# Minibinder design against Paraglomus 2943_t:CDS:1

The target is 2943_t:CDS:1 from Paraglomus, possibly a single domain of the protein.

Target sequence: MVSSTFKEVTVEYYIHLAPVFFGNVTHGIKEIFGALVMKYVPELGGIVLAFSNLRVLSPGQYILEDTPYGHFWVRGNLLLWAPEIGCISSATVTMQSAGHIRLRMYDTFDVIIPVKEIPRDVYGWTDSEAIHQLLRTDTNSLQPVELSNLGQGVWFNKSTGDCIETGSDLEFKVIKMKFEIKGDAEETVIIGSLDIGEREMQSDPGSMSASNE

Starting binder: GKSLEVEIPRKLLKPVLAILQDQVDKGAKFSDLFGDYDGTFIAYVLDDDPDAEFVLDDQTFTEKPR

The predicted pose of the binder on its target:
């Protein structure tokens, strides 16, 4: 399937500039367009990676009100990127709880994997990673248990016993993009899933379609 | 051929280049994604003096010397 993850769009924005930019209107316009970079723009369907070809369309500069702001129509090109829905990506785990796993991708985007997207036939939750590690270890192995970890919960793979480590990379499937308001800022959030499904392609073709709904 | 020239704020250059490199590593081709673009992608970094250029050549990003 051919799916373009990059596209270039032309936009025309009505921009008002604070008086601090009146000595350099071009710089002020670039600051505004630069603030879009690495932001998700839902009406354009992607994350802005870069801009180009900025042109002021109203050369007569137009101040219509008793406001100290300058008003300009500006045309520009935006380079957009959207991760494909359903694609496999990787990010660094920053936190985990019984209700979700939170990750950071490209040091910029928050990723949330809600518990409903954590397949419980594959993963389990324990309230204490230290206790889980102790119970998994053979009795022939004497390993010190770190007391600081006794209250730390963790997701683990039921078949291997391996824990998902905070600070490590984790693969996930992209489900959707949205934004959250944090304080007075809007931030982009990616919703992901650990139900990747690729491992079953080698097993018996008898479908495990009797999943619990 | 033609190059695609864009501008990127300096503080966001690293994550933008990481996304671009990841997609190229996965088989994306800039000529398919940017119309007439002939394998050259030039990023001007805002607020540099002089402007730094980053060029995609042979599907890797390199910083062009000043």
């Amino acid at each position: 399937m051919v799916s373009s993850t990059f596209k270039e769009v032309t936009v025309e924005y009505y921009i008002h500039l604070a008086p601090v930019f009146f000595g350099n209107v071009t710089h002020g316009i670039k600051e505004i367009f630069g603030a879009l970079v690495m932001k998700y723009v839902p009406e354009l369907g992607g994350i802005v990676l870069a801009f180009s070809n900025l042109r002021v369309l109203s050369p007569g500069q137009y101040i219509l009100e008793d406001t100290p702001y300058g008003h300009f129509w500006v045309r520009g090109n935006l380079l957009l990127w959207a991760p494909e829905i359903g694609c496999i990506s990787s990010a660094t785990v920053t936190m985990q709880s019984a209700g979700h796993i939170r990750l950071r991708m490209y040091d910029t985007f928050d990723v949330i994997i809600p518990v409903k997207e954590i397949p419980r036939d594959v993963y389990g939750w324990t309230d204490s990673e230290a206790i889980h590690q102790l119970l998994r270890t053979d009795t022939n192995s004497l390993q010190p248990v770190e007391l600081s970890n006794l209250g730390q919960g963790v997701w683990f793979n039921k078949s291997t016993g391996d824990c998902i480590e905070t600070g490590s990379d984790l693969e996930f499937k992209v489900i959707k993009m949205k934004f959250e308001i944090k304080g007075d800022a809007e931030e982009t959030v990616i919703i992901g899933s650990l139900d990747i499904g690729e491992r079953e392609m080698q097993s018996d073709p008898g479908s495990m379609s009797a999943s619990n709904e | 051929g033609k190059s695609l020239e864009v501008e990127i704020p300096r503080k966001l250059l690293k994550p933008v280049l990481a996304i671009l490199q990841d997609q190229v590593d996965k088989g994306a081709k800039f000529s398919d994604l940017f119309g007439d673009y002939d394998g050259t992608f030039i990023a001007y970094v805002l607020d540099d003096d002089p402007d730094a250029e980053f060029v995609l050549d042979d599907q890797t990003f390199t910083e062009k010397p000043r």

Every structure here is modelled, and every effect comes from comparing predicted interfaces, not from measurement.

## The helix near target Met38

The first candidate carries Leu12→Asn, at a binder helix position that rests against target Val37 and Met38. Here the mutation raises predicted binding and is carried forward. Asparagine keeps both neighbours, so the contacts do not explain the gain; a polar group may suit a partly exposed site.

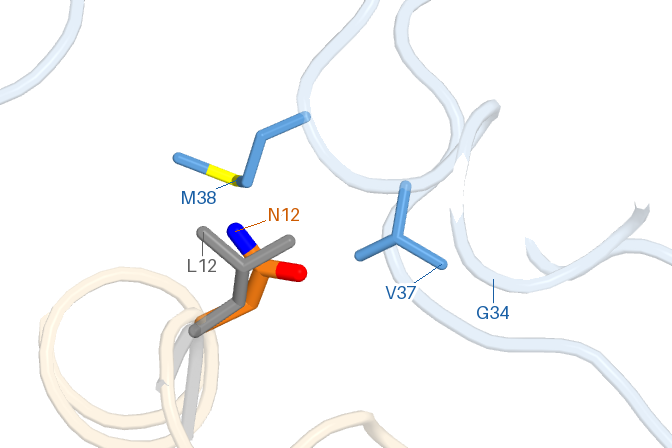
Leu12→Asn beside target Gly34, Val37 and Met38, with the old side chain gray, the new one orange and target residues blue. Here and below, any dashes link polar atoms that lie close in one sampled model; the text counts only contacts that most of the models share.

Pro15→Asp comes paired with Ile19→Val. The proline touches target Met38, while the isoleucine sits among target Met38, Leu49, Trp81 and Tyr106. Predicted binding shows a large loss relative to the best design so far. The model cannot place this candidate reliably. Valine may underfill the hydrophobic patch, or aspartate may bring a charge too close to it.

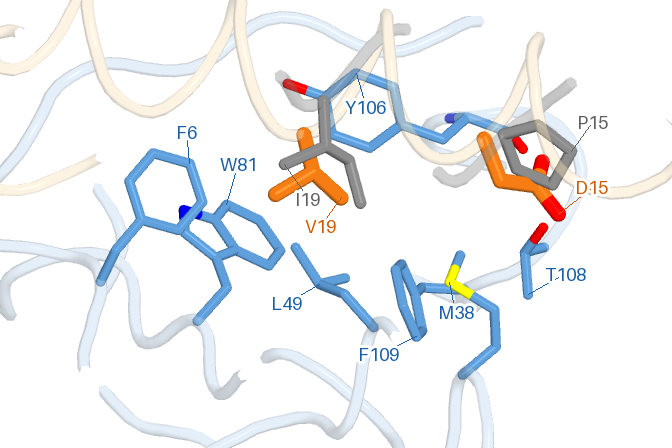
Ile19→Val and Pro15→Asp, overlaid on the earlier design's pose, near target Met38, Leu49, Trp81 and Tyr106.

## The first strand

Leu4→Tyr and Ile8→Asn alter the binder's first strand, where Leu4 grazes target Glu8 and Ile8 lies against target Ala50. On the model's reading, the pair is a large loss for binding. No dependable binding position emerges. Putting a polar amide in place of a strand-favoring hydrophobic residue is a plausible cause, though the bulkier tyrosine may contribute.

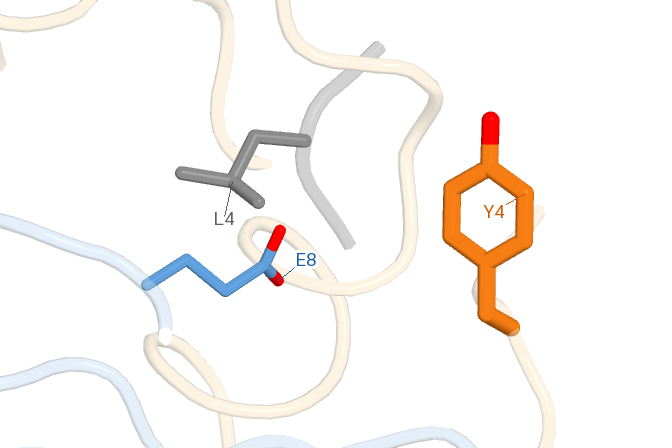
Leu4→Tyr, overlaid on the earlier design's pose, near target Glu8.

## The helix near target Tyr106 and Phe6

Ala18→Lys lengthens a binder side chain that touches target Tyr106. The mutation keeps predicted binding steady and is not retained. Lysine meets the same ring, suggesting that there is spare room here but little to gain.

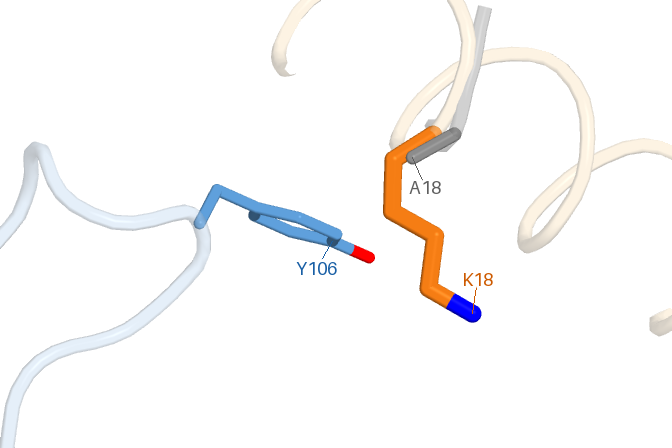
Ala18→Lys beside target Tyr106.

Gln23→Ala trims a binder residue lying against target Phe6. The computed result is parity with the best design so far. Alanine still reaches Phe6, and binder Ile19 now does too, which may offset the missing atoms.

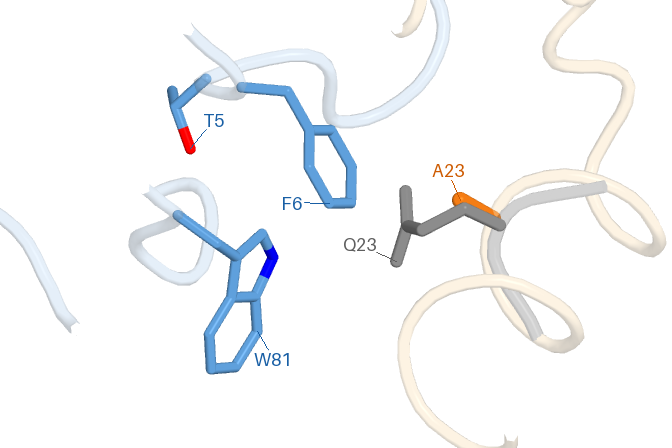
Gln23→Ala near target Thr5, Phe6 and Trp81.

The next candidate combines Gln23→Ala, at that same Phe6 contact, with Lys26→Trp, where the lysine only brushes target Ile88. In the model, the pair makes no real difference to binding. Tryptophan settles against target Met1, and binder Ile19 again reaches Phe6. A chain end is often mobile, so touching it may be worth little.

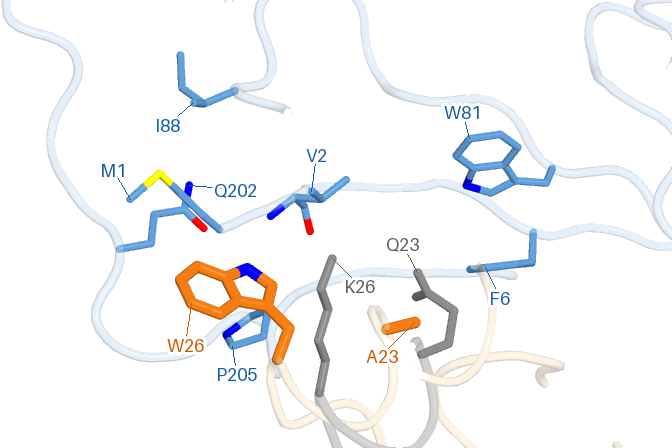
Lys26→Trp and Gln23→Ala near target Met1, Phe6, Trp81 and Ile88.

## The helix and outlying strand positions

Pro15→Asn replaces the binder proline beside target Met38, while Gln59→Leu changes a third-strand residue with no lasting target contact. Together they raise predicted binding, and both are carried forward. Asn15 keeps Met38 and hydrogen-bonds to target Thr108, while Leu59 stays out of contact. Binder Leu20 gains target Leu49, and binder Ala28 gains target Phe6. Removing proline may let the helix seat better, but neither mutation is tested alone.

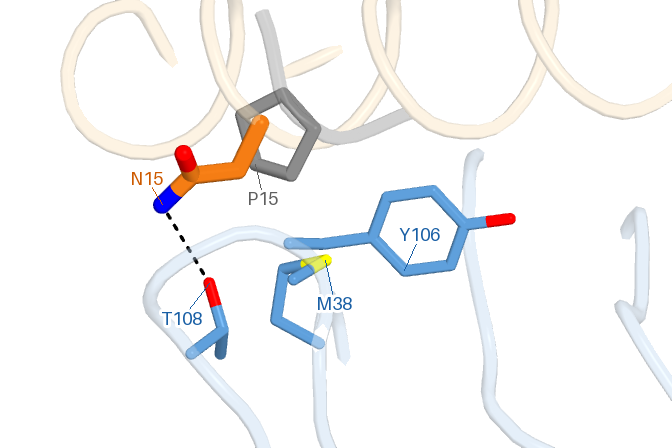
Pro15→Asn among target Met38, Tyr106 and Thr108.

Glu5→Thr and Asp57→Val change the binder's first and third strands. Glu5 skims target Ser52, and Asp57 makes no consistent contact. The prediction is a gain over the best design so far, so both mutations stay. Neither adds a contact itself, but binder Lys2 forms a salt bridge with target Glu8, and binder Leu4 and Val6 gain target Leu79 and Ser52, respectively. Binder Leu33 and Leu46 lose contacts. Threonine and valine both favor strands, so the benefit may come through the binder's own fold.

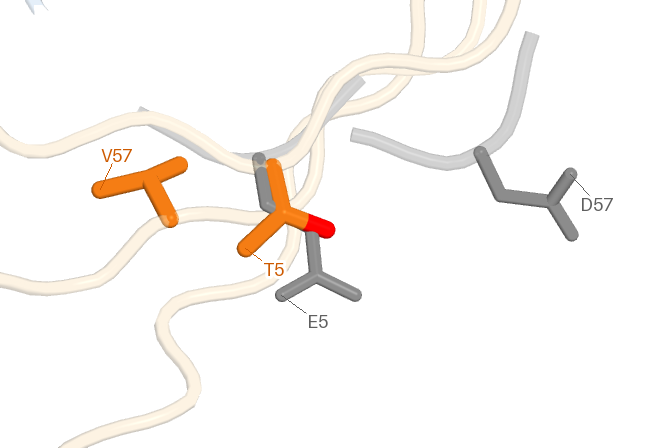
Glu5→Thr and Asp57→Val, with no target residue near enough to draw.

## The helix end and adjoining loop

Lys29→Gly removes the side chain from a binder loop residue whose backbone hydrogen-bonds to target Phe6. As modelled, this is neutral for binding. Glycine keeps that bond, which needs no side chain. Binder Ser31 loses its own backbone bond to Phe6, perhaps balanced by new contacts from binder Ala28, Phe30 and Phe61.

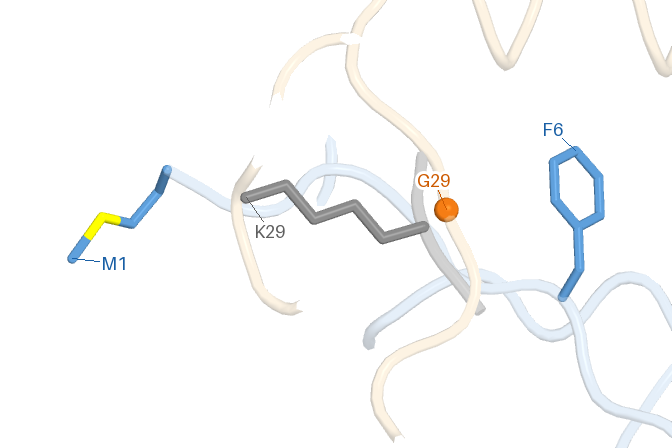
Lys29→Gly near target Met1 and Phe6.

Val24→Ala is then paired with Lys29→Gly; both binder positions meet target Phe6, through side chain and backbone respectively. Predicted binding holds steady. Ala24 hardly reaches the ring, and the loop shifts much as before. Val24 appears to be a dispensable part of the packing around Phe6.

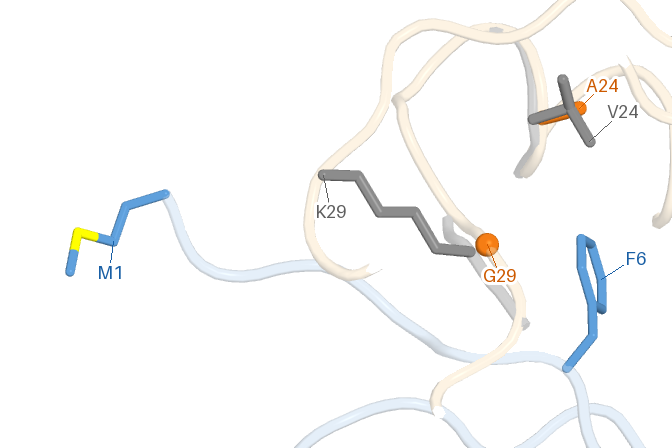
Lys29→Gly and Val24→Ala near target Met1 and Phe6.

Asp25→Ala in the binder helix and Val45→Ile in its second strand change residues that make no regular target contact. The candidate's computed binding matches the best design so far. Both positions remain clear of the target, which probably explains the result. Elsewhere, binder Lys29 gains a backbone bond to target Ser4, and binder Leu4 loses target Leu79.

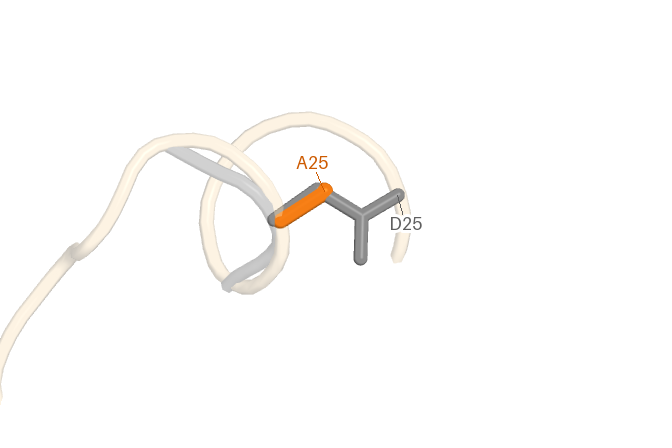
Asp25→Ala, with no target residue within drawing range.

Lys26→Ser comes with Lys29→Val. Binder Lys26 now has no stable contact, while Lys29 makes the backbone bond to target Phe6. The model treats the pair as neutral for binding. Ser26 grazes target Ser3, and Val29 bonds through its backbone to target Ser4 and Phe6 while touching Thr5. Losses elsewhere, including binder Lys2's salt bridge, may cancel these additions.

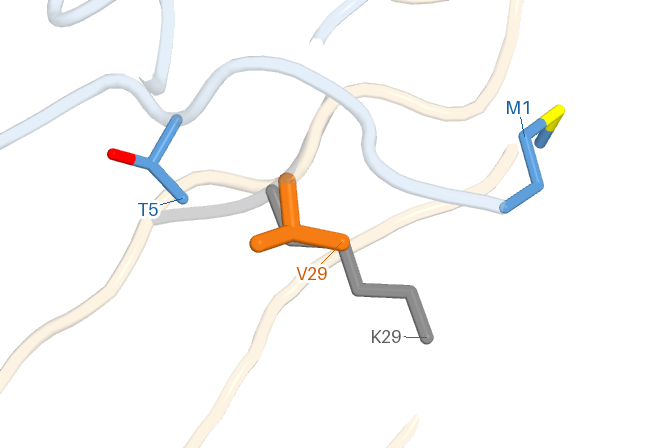
Lys29→Val near target Met1 and Thr5.

## The helix near target Thr108

Asn15→Ala removes the binder amide that touches target Met38 and hydrogen-bonds to Thr108. The mutation leaves predicted binding about the same. Alanine makes only glancing contact with target Met38, Tyr106 and Thr108. The hydrogen bond thus looks optional, or alanine's preference for helices makes up for it.

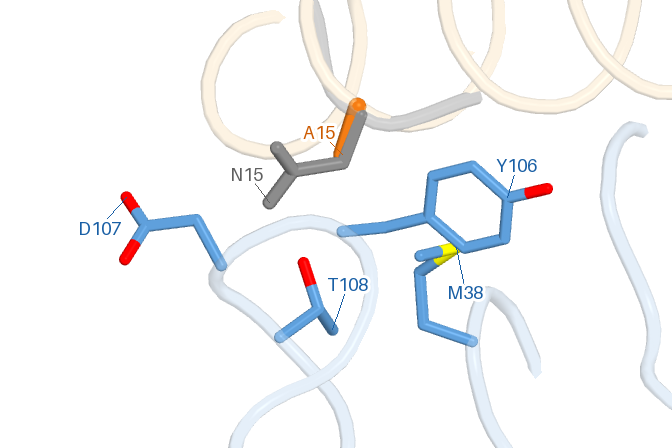
Asn15→Ala near target Met38, Tyr106, Asp107 and Thr108.

## The strand pairing at target Phe51

Glu7→Leu is combined with Phe61→Trp. Binder Glu7 lies against target Lys30 and Phe51, with a salt bridge to the first and a backbone hydrogen bond to the second; binder Phe61 brushes target Phe6. Computed binding is level with the best design so far. Leu7 loses Lys30 but keeps both interactions with Phe51, and Trp61 remains marginal. Binder Lys2, Leu4 and Glu53 also lose contacts, apparently at little cost.

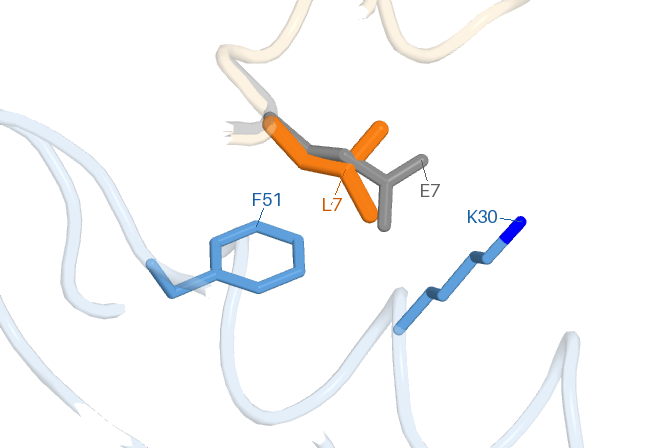
Glu7→Leu, from the candidate with Phe61→Trp, beside target Lys30 and Phe51.

Glu7→Leu alone changes the same salt-bridging binder residue. On the model's reading, it neither helps nor hurts binding. Leucine touches target Lys30 and Phe51 and preserves the backbone bond. The salt bridge seems expendable, as exposed ones often are.

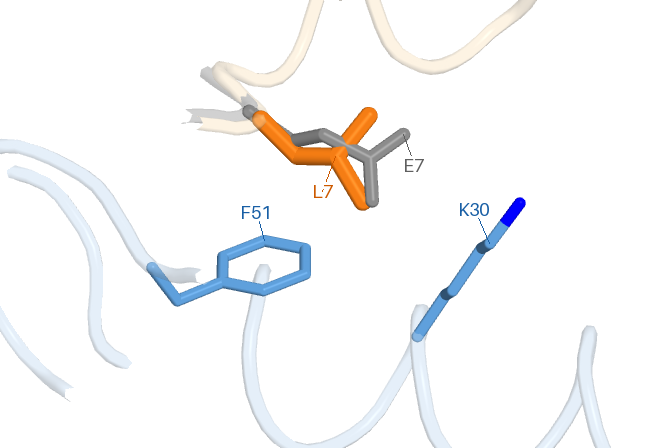
Glu7→Leu on its own, beside target Lys30 and Phe51.

Glu7→Val shortens that partner of target Lys30 and Phe51, while Lys26→Glu reverses a binder charge that has no steady partner. The pair keeps predicted binding steady. Val7 retains the packing and backbone bond with Phe51, and Glu26 just reaches target Ser3. Strand pairing probably matters more than the side chain at position 7.

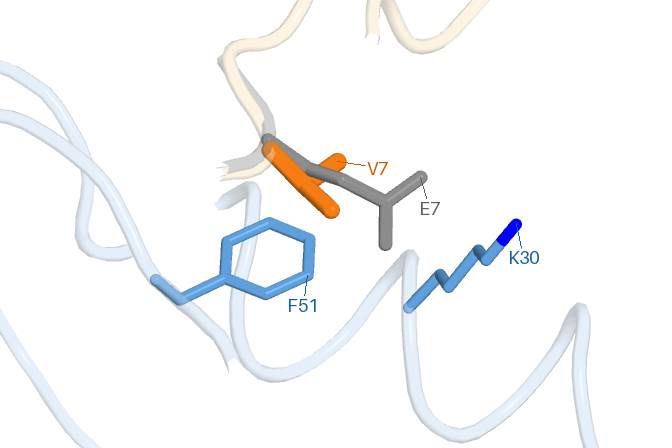
Glu7→Val beside target Lys30 and Phe51.

## Around target Val37 and at the helix end

Asn12→Asp puts a charge on the binder residue touching target Val37 and Met38. The predicted result is parity with the best design so far. Aspartate keeps both contacts, which fits a partly exposed site where small polar residues do better than leucine.

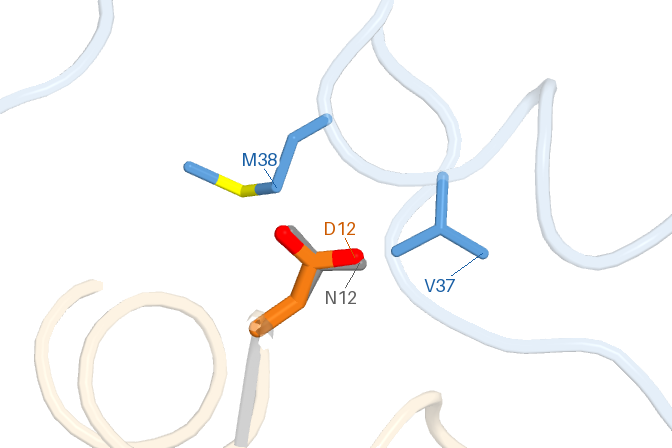
Asn12→Asp beside target Val37 and Met38.

Pro9→Gly accompanies Lys26→Pro. Binder Pro9 rests on target Gly34 and Val37, while Lys26 has no persistent contact. In the model, the pair is a large loss for binding. Gly9 loses its hold on the target, Pro26 only grazes target Met1, and binder Lys2, Leu4 and Phe30 lose contacts despite a few gains elsewhere. Glycine may loosen the end of the strand, proline may distort the helix, or both.

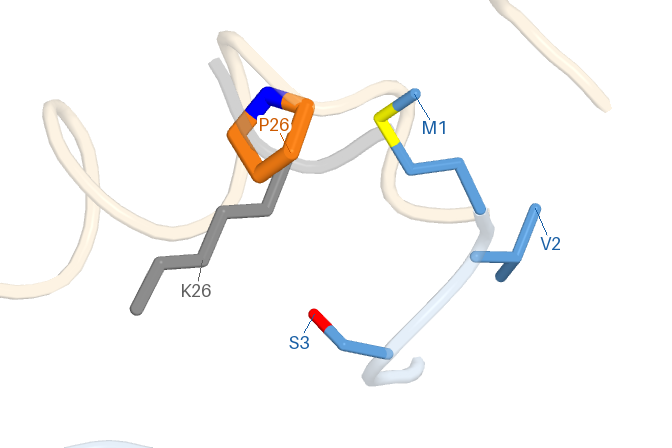
Lys26→Pro near target Met1, Val2 and Ser3.

## What the target wants

The best design overall carries Glu5→Thr, Leu12→Asn, Pro15→Asn, Asp57→Val and Gln59→Leu, and is predicted to bind far better than the start.

Final binder: GKSLTVEIPRKNLKNVLAILQDQVDKGAKFSDLFGDYDGTFIAYVLDDDPDAEFVLVDLTFTEKPR

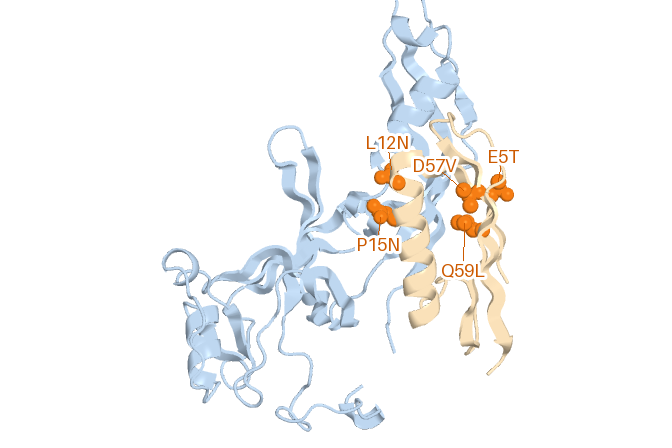
The whole final complex, with the target pale blue, the binder pale orange and side chains that differ from the start as orange spheres.

The predictions favor a binder that combines backbone pairing with hydrophobic packing. Binder position 7 pairs with target Phe51 and accepts glutamate, leucine or valine. Position 29 pairs with target Phe6 and accepts lysine, glycine or valine.

Hydrophobic binder residues fill the surrounding surface. Val6 and Ile8 cover target Ala50, and Pro9 covers Gly34 and Val37. Val16, Ile19 and Leu20 span the target patch of Met38, Leu49, Trp81 and Tyr106. Binder Phe30 meets target Phe6 and Leu79, and binder Phe54 meets His27 and Phe51. Several of these positions are never varied, so their importance is inferred from contacts.

At the margins, the predictions favor asparagine or aspartate at binder position 12, asparagine or alanine at 15, and strand-forming residues at 5 and 57. Extra bulk at 18 or 26 brings no computed benefit.

The combinations to avoid shrink or polarize binder Ile8, Pro9 or Ile19. Each large predicted loss also includes a second mutation, so tyrosine at 4, aspartate at 15 and proline at 26 remain suspect as well.